# A minibinder at the strand edge of a Zn-dependent hydrolase

The surface we are looking at is the edge of a β-sheet on a Zn-dependent hydrolase from the candidate phyla of bacteria. It offers exposed backbone, acidic side chains and a hydrophobic patch, with loops alongside. Our binder is a 67-residue miniprotein. Every structure and every effect on binding that follows comes from computational prediction, and none has been measured.

Here is the target: MKIKSLGWSSFQLSTGDTTVLTDPLALKQSGLSLSKSSADVVLFTDKGLEGKENILAENDLLKKVEPEHRDKIIEISSPGEFEIGGLMIRRDVDSTFFTIDETVLRVVYMGLLKNDIDISLAKDLGDVDVLIIPIGNGDLFVEYEKLEKIINYIDPTILIPCAYKQDGLKIGKDLKSREDFIKYFGFTNVREETYVNVTPTVEQENKNMEVIFLK

And here is the starting binder: MELKKVFDRLRNRALIEKQPDGRYRFDISESSKDYLEENFEGYDVEIEKEGEDYYMYIPKDLYDELR

In silico complex, binder last:
């Protein structure tokens, strides 16, 4: 699986024949630039969008997000258990996050993560290879004490922070920067990449979580 | 064998959603409706038109056997 940032909480997760794109509306609303991109499936984590249809069309996003391997884009804005192109996509009724499985590879995507999250939902995710999680805090996202508990419960091989203070934002008050995040958690295994190719961990020899900022 | 091939192609392309009643709902095209009815003849599957969309419902036991 290849993982690429589009900005804010928006990512592309690609296999050979299926591309999942996350929260393009949140990216548009952030004021950051939305580059032309493609998808087979678009995921929405905002509970205000739950069960809505034609979200891309109604929010003028079809100019920027185009079909990739299929004739049209599939939108998932509700809880459920879904399968497409060998990907297992799941969101529980009481959650706003998605689990995206490619065989034994597990990605957890937490686009809209607020203080009202039931953190006990994070305890039953099994072995997680990648956690994508918003670190901006402020008036938009979960507080750092709860964020720390979630990260510790999940214990991912790779952590991909997103949705933090940066230039060009038209949203958010008192947001944390990536530097604030690193300082608070004391992470030392930190790097920056334009994309990551993720494969299942064969052995648990590497006990030091990797923190990867995608740009 | 032939049903397995038809199922594997459908499973790879369609959006599949698990239903509250335990069935699996596949989004299908109108043009594939007759083909799928023929290949699944004798099995407990349903093909429904819901507005402008077509869906095929596969029981849990059959889905688990073929997947």
């Amino acid at each position: 699986m290849k993982i690429k940032s589009l900005g804010w909480s928006s990512f592309q997760l690609s296999t050979g024949d299926t591309t999942v794109l996350t929260d393009p509306l949140a990216l548009k609303q952030s004021g950051l630039s939305l580059s032309k991109s493609s998808a087979d499936v678009v995921l929405f984590t905002d509970k205000g969008l739950e069960g809505k249809e034609n979200i891309l069309a109604e929010n003028d996003l079809l100019k920027k997000v185009e079909p990739e391997h299929r004739d049209k884009i599939i939108e998932i804005s509700s809880p459920g258990e879904f399968e497409i192109g060998g990907l297992m996509i799941r969101r529980d009724v009481d959650s706003t996050f998605f689990t995206i499985d490619e065989t034994v590879l597990r990605v957890v995507y937490m686009g809209l993560l607020k203080n009202d999250i039931d953190i006990s939902l994070a305890k039953d995710l099994g072995d997680v290879d990648v956690l994508i999680i918003p670190i901006g805090n402020g008036d938009l996202f979960v507080e750092y004490e709860k964020l720390e508990k979630i990260i510790n419960y999940i214990d991912p091989t790779i952590l991909i922070p997103c949705a933090y203070k940066q230039d060009g934002l038209k949203i958010g008050k008192d947001l944390k920067s990536r530097e604030d995040f690193i300082k608070y958690f004391g992470f030392t295994n930190v790097r920056e990449e334009t994309y990551v190719n993720v494969t299942p961990t064969v052995e648990q020899e590497n006990k030091n979580m990797e923190v990867i900022f995608l740009k | 064998m032939e049903l397995k091939k038809v199922f594997d192609r459908l499973r790879n392309r369609a959006l599949i959603e698990k239903q509250p009643d335990g069935r699996y709902r596949f989004d299908i095209s109108e043009s594939s409706k007759d083909y799928l009815e023929e290949n699944f003849e004798g099995y407990d599957v349903e093909i429904e038109k819901e507005g402008e969309d077509y869906y095929m419902y596969i029981p849990k036991d059959l889905y688990d056997e073929l997947r």

The target's edge strand runs through E81, F82, E83 and I84, with I74 and I76 close by. The binder lays its first strand against it, I16 pairing backbone to backbone with target E83, and K18 with target E81. Binder L15 rests on target I74 and F82. From the binder's first helix, R11 forms a salt bridge with target E83, while N12 and R13 reach the loops around target R70 and G85. Binder Y63, on the third helix, also hydrogen-bonds to E83.

Substitutions are always in the binder. Each variant is built on the best design so far, the current lead, and compared with it.

## The first helix and the start of the strand

We begin with K5→E, and the predicted call is that it enhances binding. Position 5 lies in the first helix, and neither lysine nor glutamate keeps hold of any target residue, so the contacts do not explain the gain. A negative charge near a helix's amino terminus can stabilize it, though here that is only a guess. E5 is carried forward.

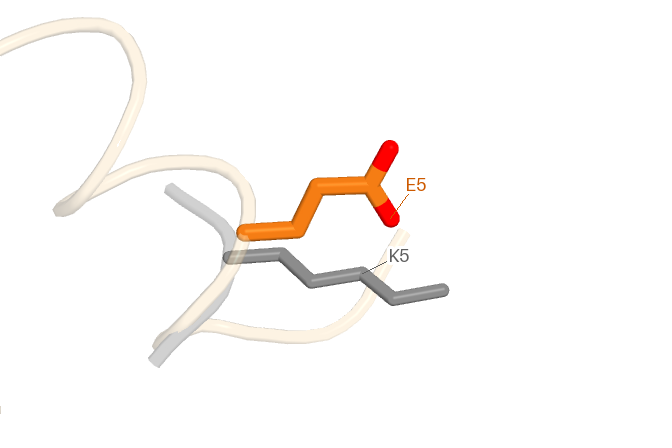
K5→E, with no target residue near enough to draw; in the close-ups, old side chains are gray, new ones orange and target residues blue. The close-ups each come from a single predicted structure, whose polar contacts are dashed; the text follows the consensus of the predictions, so the two can differ.

It seems from the prediction that the R13→W/E17→V variant binds more strongly than the current lead. Tryptophan keeps the backbone hydrogen bond from position 13 to target R70 and adds a broad ring that lies against target H69 and R70. On the binder's strand, valine touches target F82 as glutamate did, but is a more natural partner for an aromatic ring. Either change could be helping, and both join the current lead.

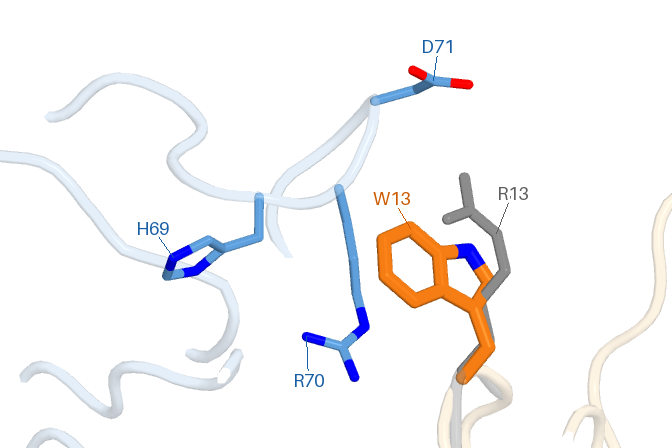
R13→W beside target H69, R70 and D71.

Computationally, the binder carrying R11→H/L15→I compares very unfavorably with the current lead. Histidine trades the salt bridge and close fit against target E83 for a hydrogen bond. In the loop before the binder's strand, isoleucine still reaches target I74 and I84 but loses F82. Binder R67 picks up a salt bridge with E83, which apparently does not compensate. We cannot divide the blame between the substitutions, and we keep neither.

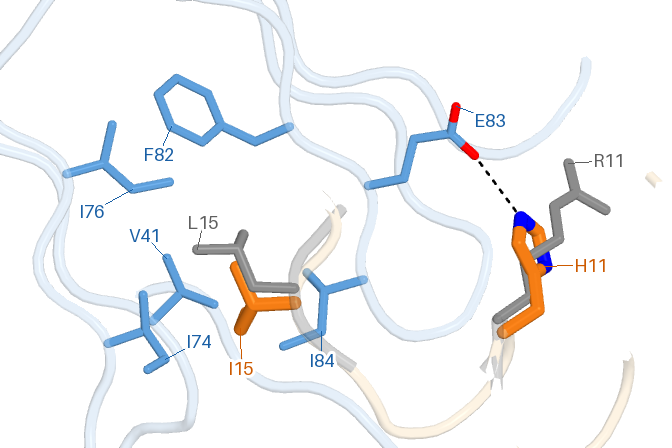
R11→H/L15→I among target V41, I74, I76, F82, E83 and I84.

## The loops and target E83

If A14→N is introduced, binding is expected to stay about the same. This loop position only grazes target E83 and I84, whether it holds alanine or asparagine, so the new amide seems to find little to do. The current lead is unchanged.

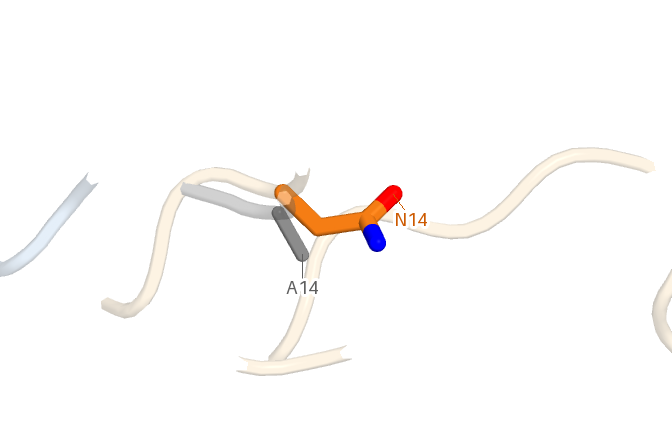
A14→N, with no target residue close enough to be drawn.

As far as predicted binding goes, S29→K is neutral. The serine, in another binder loop, has no lasting contact with the target. Lysine reaches far enough to form a salt bridge with target D71, and binder N12 gains a hydrogen bond to target D17. An exposed ion pair competes with water, which may be why these additions bring no clear benefit. S29 stays.

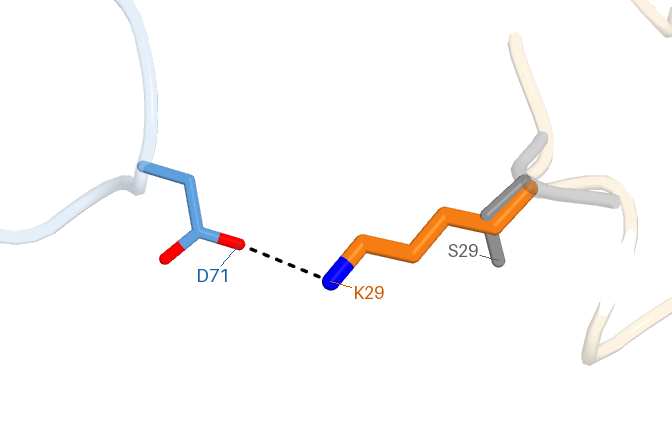
S29→K next to target D71.

The R11→I variant's modelled binding falls far short of the current lead's. Arginine lies along target E83 and pairs with its charge, whereas the short, nonpolar isoleucine only brushes E83 and G85. Binder R67 again forms a salt bridge to E83 without rescuing the design. Because this is a lone substitution, we can infer that the arginine at position 11 matters, probably for both its reach and its charge. We keep R11.

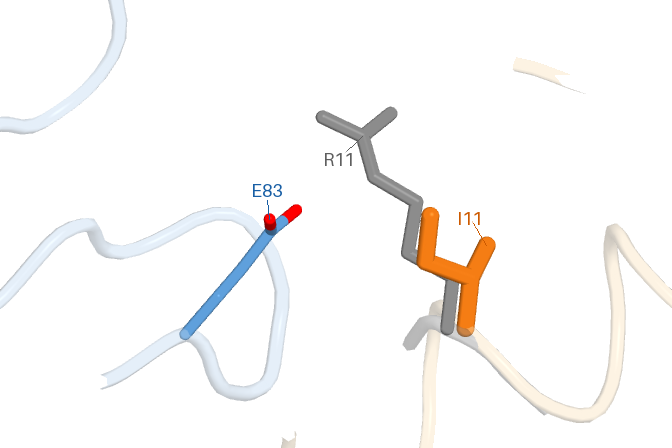
R11→I beside target E83.

Now we look at N12→K/A14→N/I16→L/Y24→R, where the predicted call is improved binding. K12 keeps the backbone hydrogen bonds to target R70 and G85, and its side chain now lies against target D17 and forms a salt bridge with it. L16 pairs with and rests on target E83 as isoleucine did. N14 still only grazes the target, and position 24, on the second strand, stays clear of it.

Elsewhere, binder K18 gains a salt bridge with target E81. Binder R11 gives up its close fit against E83 but keeps that salt bridge and adds a backbone hydrogen bond to target G85. Better charge matching is a plausible explanation, although no single substitution can claim the gain. All four enter the current lead.

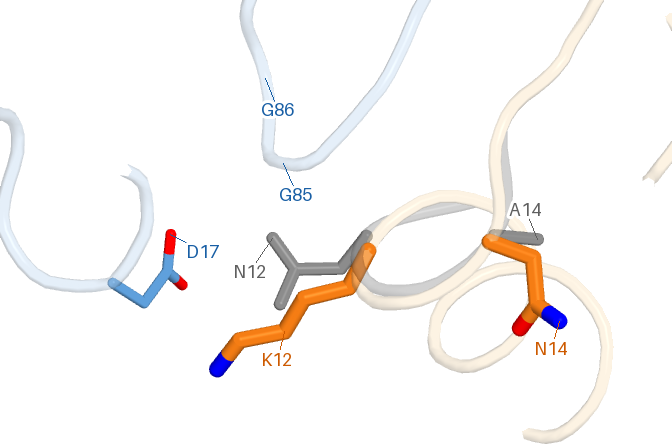
N12→K and A14→N near target D17, G85 and G86.

On this new background, the S29→K variant appears in the prediction to bind about as strongly as the current lead. Lysine once more makes the salt bridge to target D71 that serine cannot. Seeing the same result twice suggests that this peripheral pairing adds little, and we leave it out.

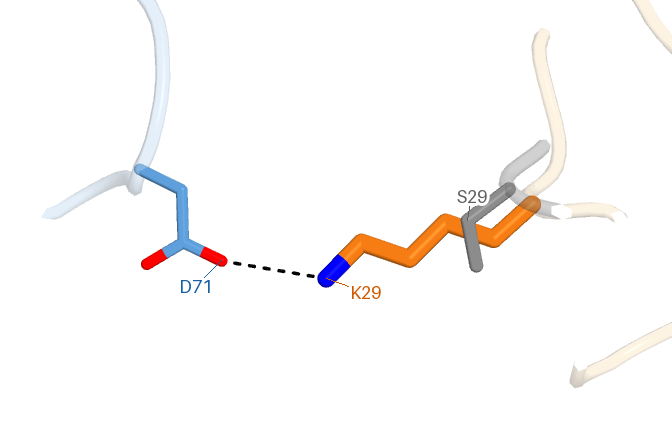
S29→K in the updated binder, with target D71.

## The paired strands and their neighbors

Computationally, the binder with L16→D/K18→E fares far worse than the current lead. The model cannot place it on the target with confidence, so we have only the old contacts to reason from. L16 faces target E83 and K18 pairs with target E81. The substitutions would set an acid opposite each glutamate, making repulsion a likely cause. We keep neither.

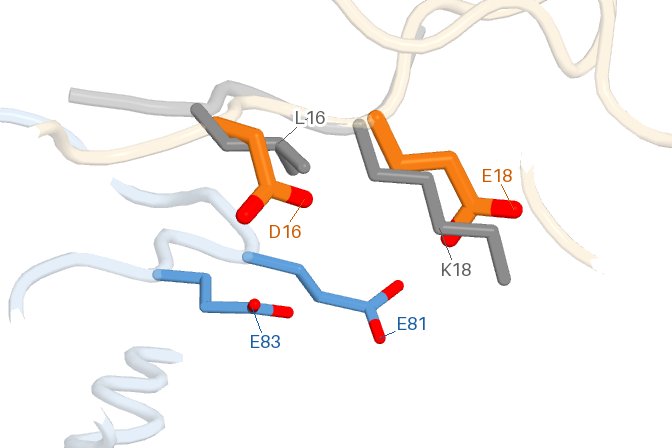
L16→D/K18→E laid onto the earlier design's pose, opposite target E81 and E83.

If we introduce K12→Y/L15→V/L16→K/Y63→R, binding is predicted to weaken sharply. Again no reliable arrangement of the complex emerges. Tyrosine cannot replace K12's salt bridge to target D17, valine has less reach toward target I74 and F82, and the Y63 hydroxyl that bonds to target E83 is gone. The new positive charges at 16 and 63 might seem to suit E83, but the combination loses and is set aside.

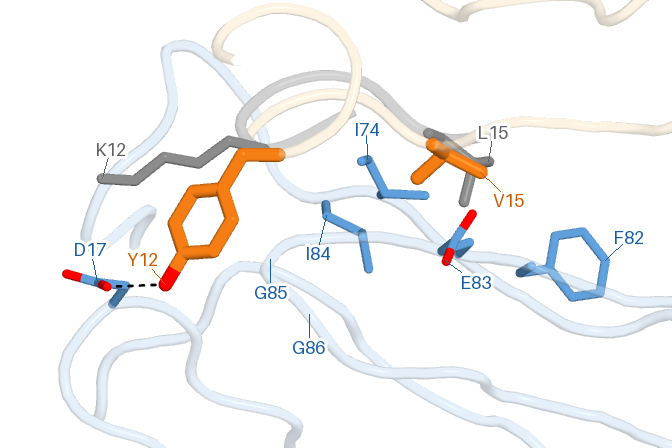
K12→Y and L15→V, shown with target D17, I74, F82, E83, I84, G85 and G86.

For predicted binding, V6→I/K12→Q/L16→R/K18→F is strongly detrimental. Position 6 stays away from the target. Q12 keeps the backbone bonds and touches target G85, but offers target D17 only a hydrogen bond. F18 rests on target E81 and M88 and cannot form the salt bridge to E81. There are gains too, as R16 forms a salt bridge with target E83 and binder L15 reaches target I84. One reading is that these cannot make up for the lost lysines. The current lead stands.

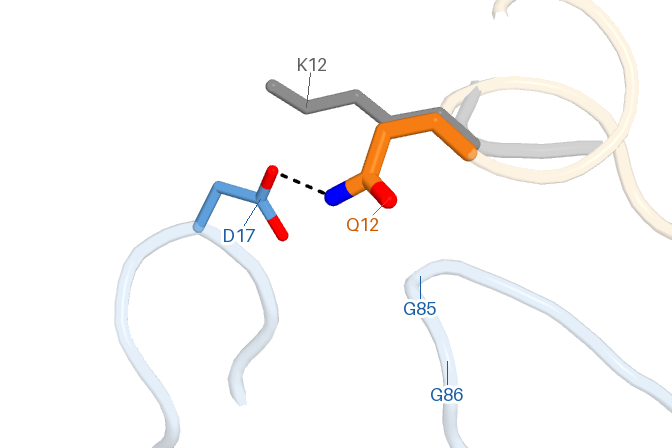
K12→Q beside target D17, G85 and G86.

The R11→K/L16→W variant is predicted to underperform the current lead by a wide margin. Both original residues contact target E83, and after the change the model finds no dependable binding position. Lysine keeps the charge but lacks arginine's reach and its broad hydrogen-bonding head, while tryptophan may crowd the same spot. Either could be responsible, and neither is kept.

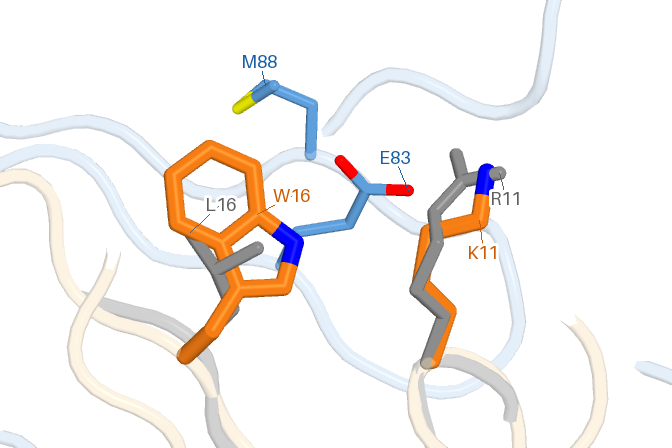
R11→K/L16→W near target E83 and M88.

Next we take R11→H/L15→F/L16→V/Y63→L, and the predicted call is much reduced binding. F15 spreads across target I74, I76, F82 and I84, and V16 preserves the strand pairing. But H11 has only a hydrogen bond to target E83, having lost both the salt bridge and the backbone bond to target G85, and L63 drops out of contact. As with the earlier replacements of R11, a poorer hold on E83 is a reasonable suspect. We stay with the current lead.

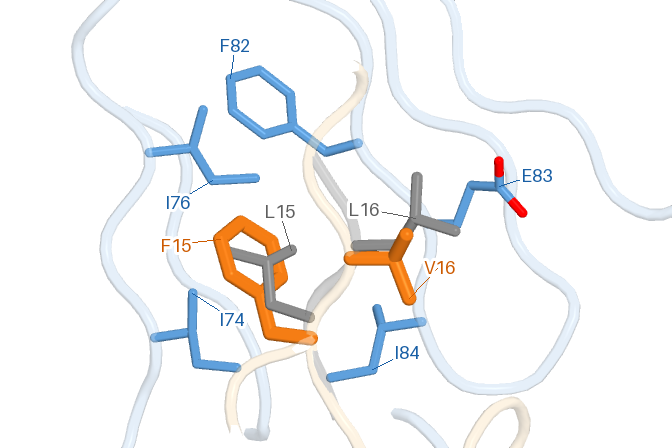
L15→F and L16→V against target I74, I76, F82, E83 and I84.

## The helices around the interface

The model suggests that the R9→E variant binds about as strongly as the current lead. Position 9 is on the first helix, and neither residue makes a steady contact with the target. Even a charge reversal seems to be tolerated here, and R9 remains.

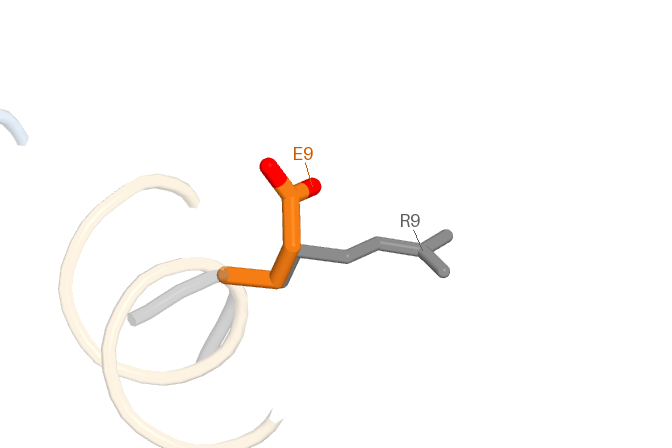
R9→E, with no target residue within drawing range.

Computationally, the binder carrying N39→Q binds comparably to the current lead. This lengthens an amide side chain on the second helix, which does not engage the target before or after. We keep N39.

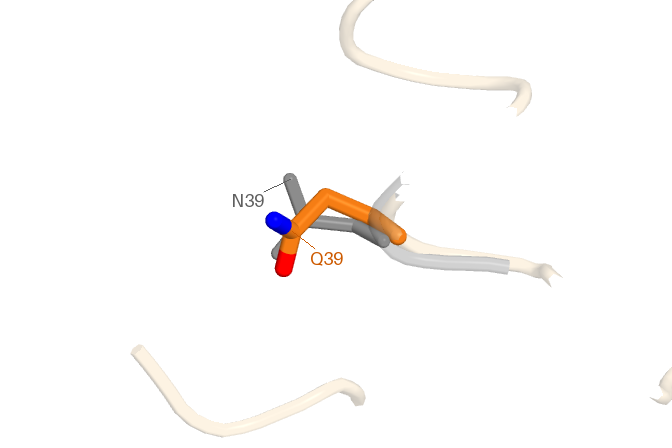
N39→Q, with no target residue nearby to show.

## The strand edge and the hydrophobic patch

With L16→A/K18→E in the binder, we expect binding to weaken greatly. Both positions keep their backbone pairing, but alanine no longer rests on target E83, and E18 puts a negative charge close to target E81, where lysine made a salt bridge. Binder L15 gains contact with target I84, to no evident benefit. Backbone pairing alone appears insufficient, and the variant is dropped.

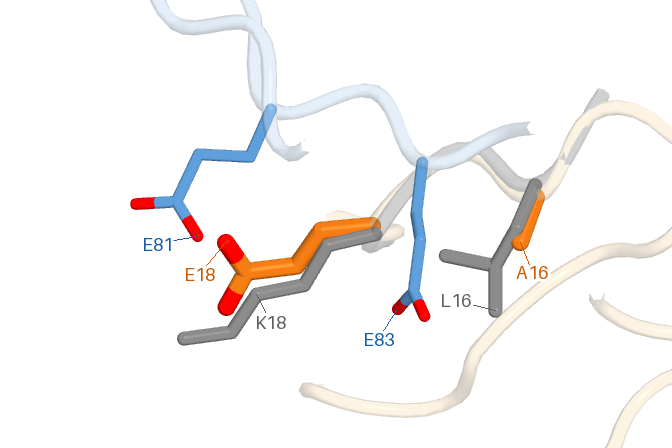
L16→A/K18→E across from target E81 and E83.

As far as computed binding goes, D8→N/L15→A is highly detrimental. The complex can no longer be modelled with confidence. D8, on the first helix, has no steady target contact, whereas L15 covers target I74 and F82, which a methyl group could hardly do. That makes position 15 the likelier cause, though the pair does not isolate it. Neither is carried forward.

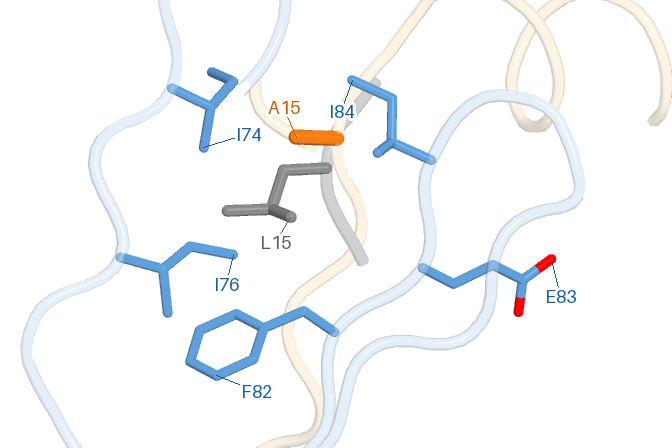
L15→A facing target I74, I76, F82, E83 and I84.

The N14→D/L15→F/V17→M/Y63→F variant's predicted binding underperforms the current lead's. D14 grazes target E83 and I84, bringing an acid near the glutamate, and M17 keeps the contact with target F82. F15 again covers more of the patch, while F63 lacks the hydroxyl that bonds to E83. Binder R11 also loses its backbone bond to target G85, and binder K12 no longer lies against target D17. The larger ring may be nudging the helix out of place, but we cannot separate that from the other changes. The current lead holds.

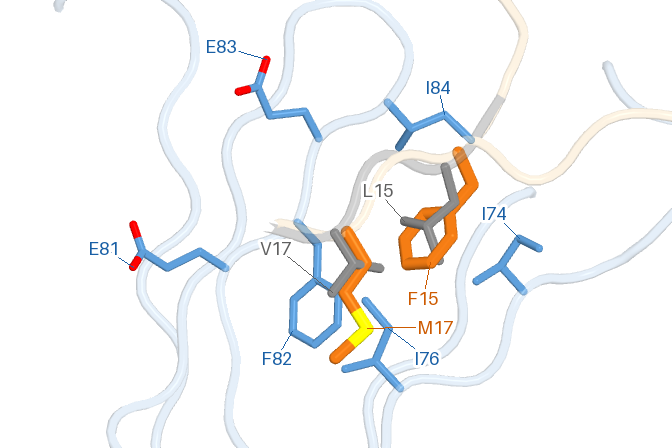
L15→F and V17→M with target I74, I76, E81, F82, E83 and I84.

## What this target wants

The best design overall carries K5→E/N12→K/R13→W/A14→N/I16→L/E17→V/Y24→R. It is predicted to bind far better than the starting binder, and its interface is modelled with confidence.

Its sequence is: MELKEVFDRLRKWNLLVKQPDGRRRFDISESSKDYLEENFEGYDVEIEKEGEDYYMYIPKDLYDELR

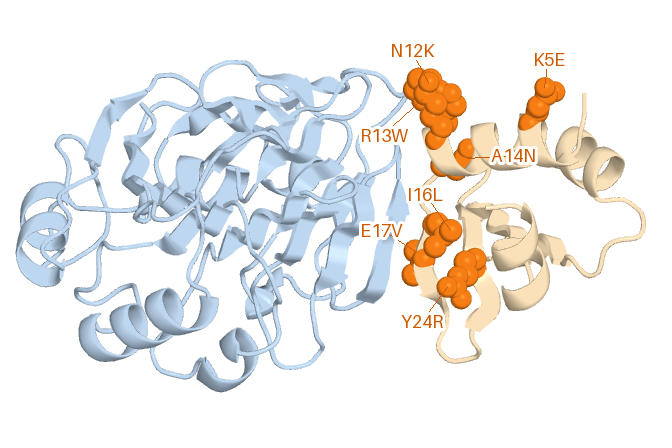
The whole final complex, with the target pale blue, the binder pale orange and the side chains that differ from the start as orange spheres.

The predictions favor a binder strand that pairs with the target's edge through positions 16 and 18, supported by positive side chains placed against the target's acids. Arginine at binder position 11, meeting target E83, has the most direct evidence. Lysine at 12 for target D17, lysine at 18 for target E81 and tyrosine at 63 for target E83 are supported only by combined substitutions.

Around those polar contacts, the predictions favor leucine at binder position 15 over target I74 and F82, a medium-sized aliphatic residue at 16, valine at 17 against F82, and tryptophan at 13 against target R70. Every variant that alters L15 loses, whether the replacement is smaller or larger, though always alongside other changes.

The modelling argues against replacing R11, putting acids opposite target E81 and E83, or giving up the lysines and the tyrosine hydroxyl. It also cautions against judging by added contacts alone, since a salt bridge to target D71 leaves predicted binding about the same, and wider coverage of the hydrophobic patch does not rescue the variants that have it.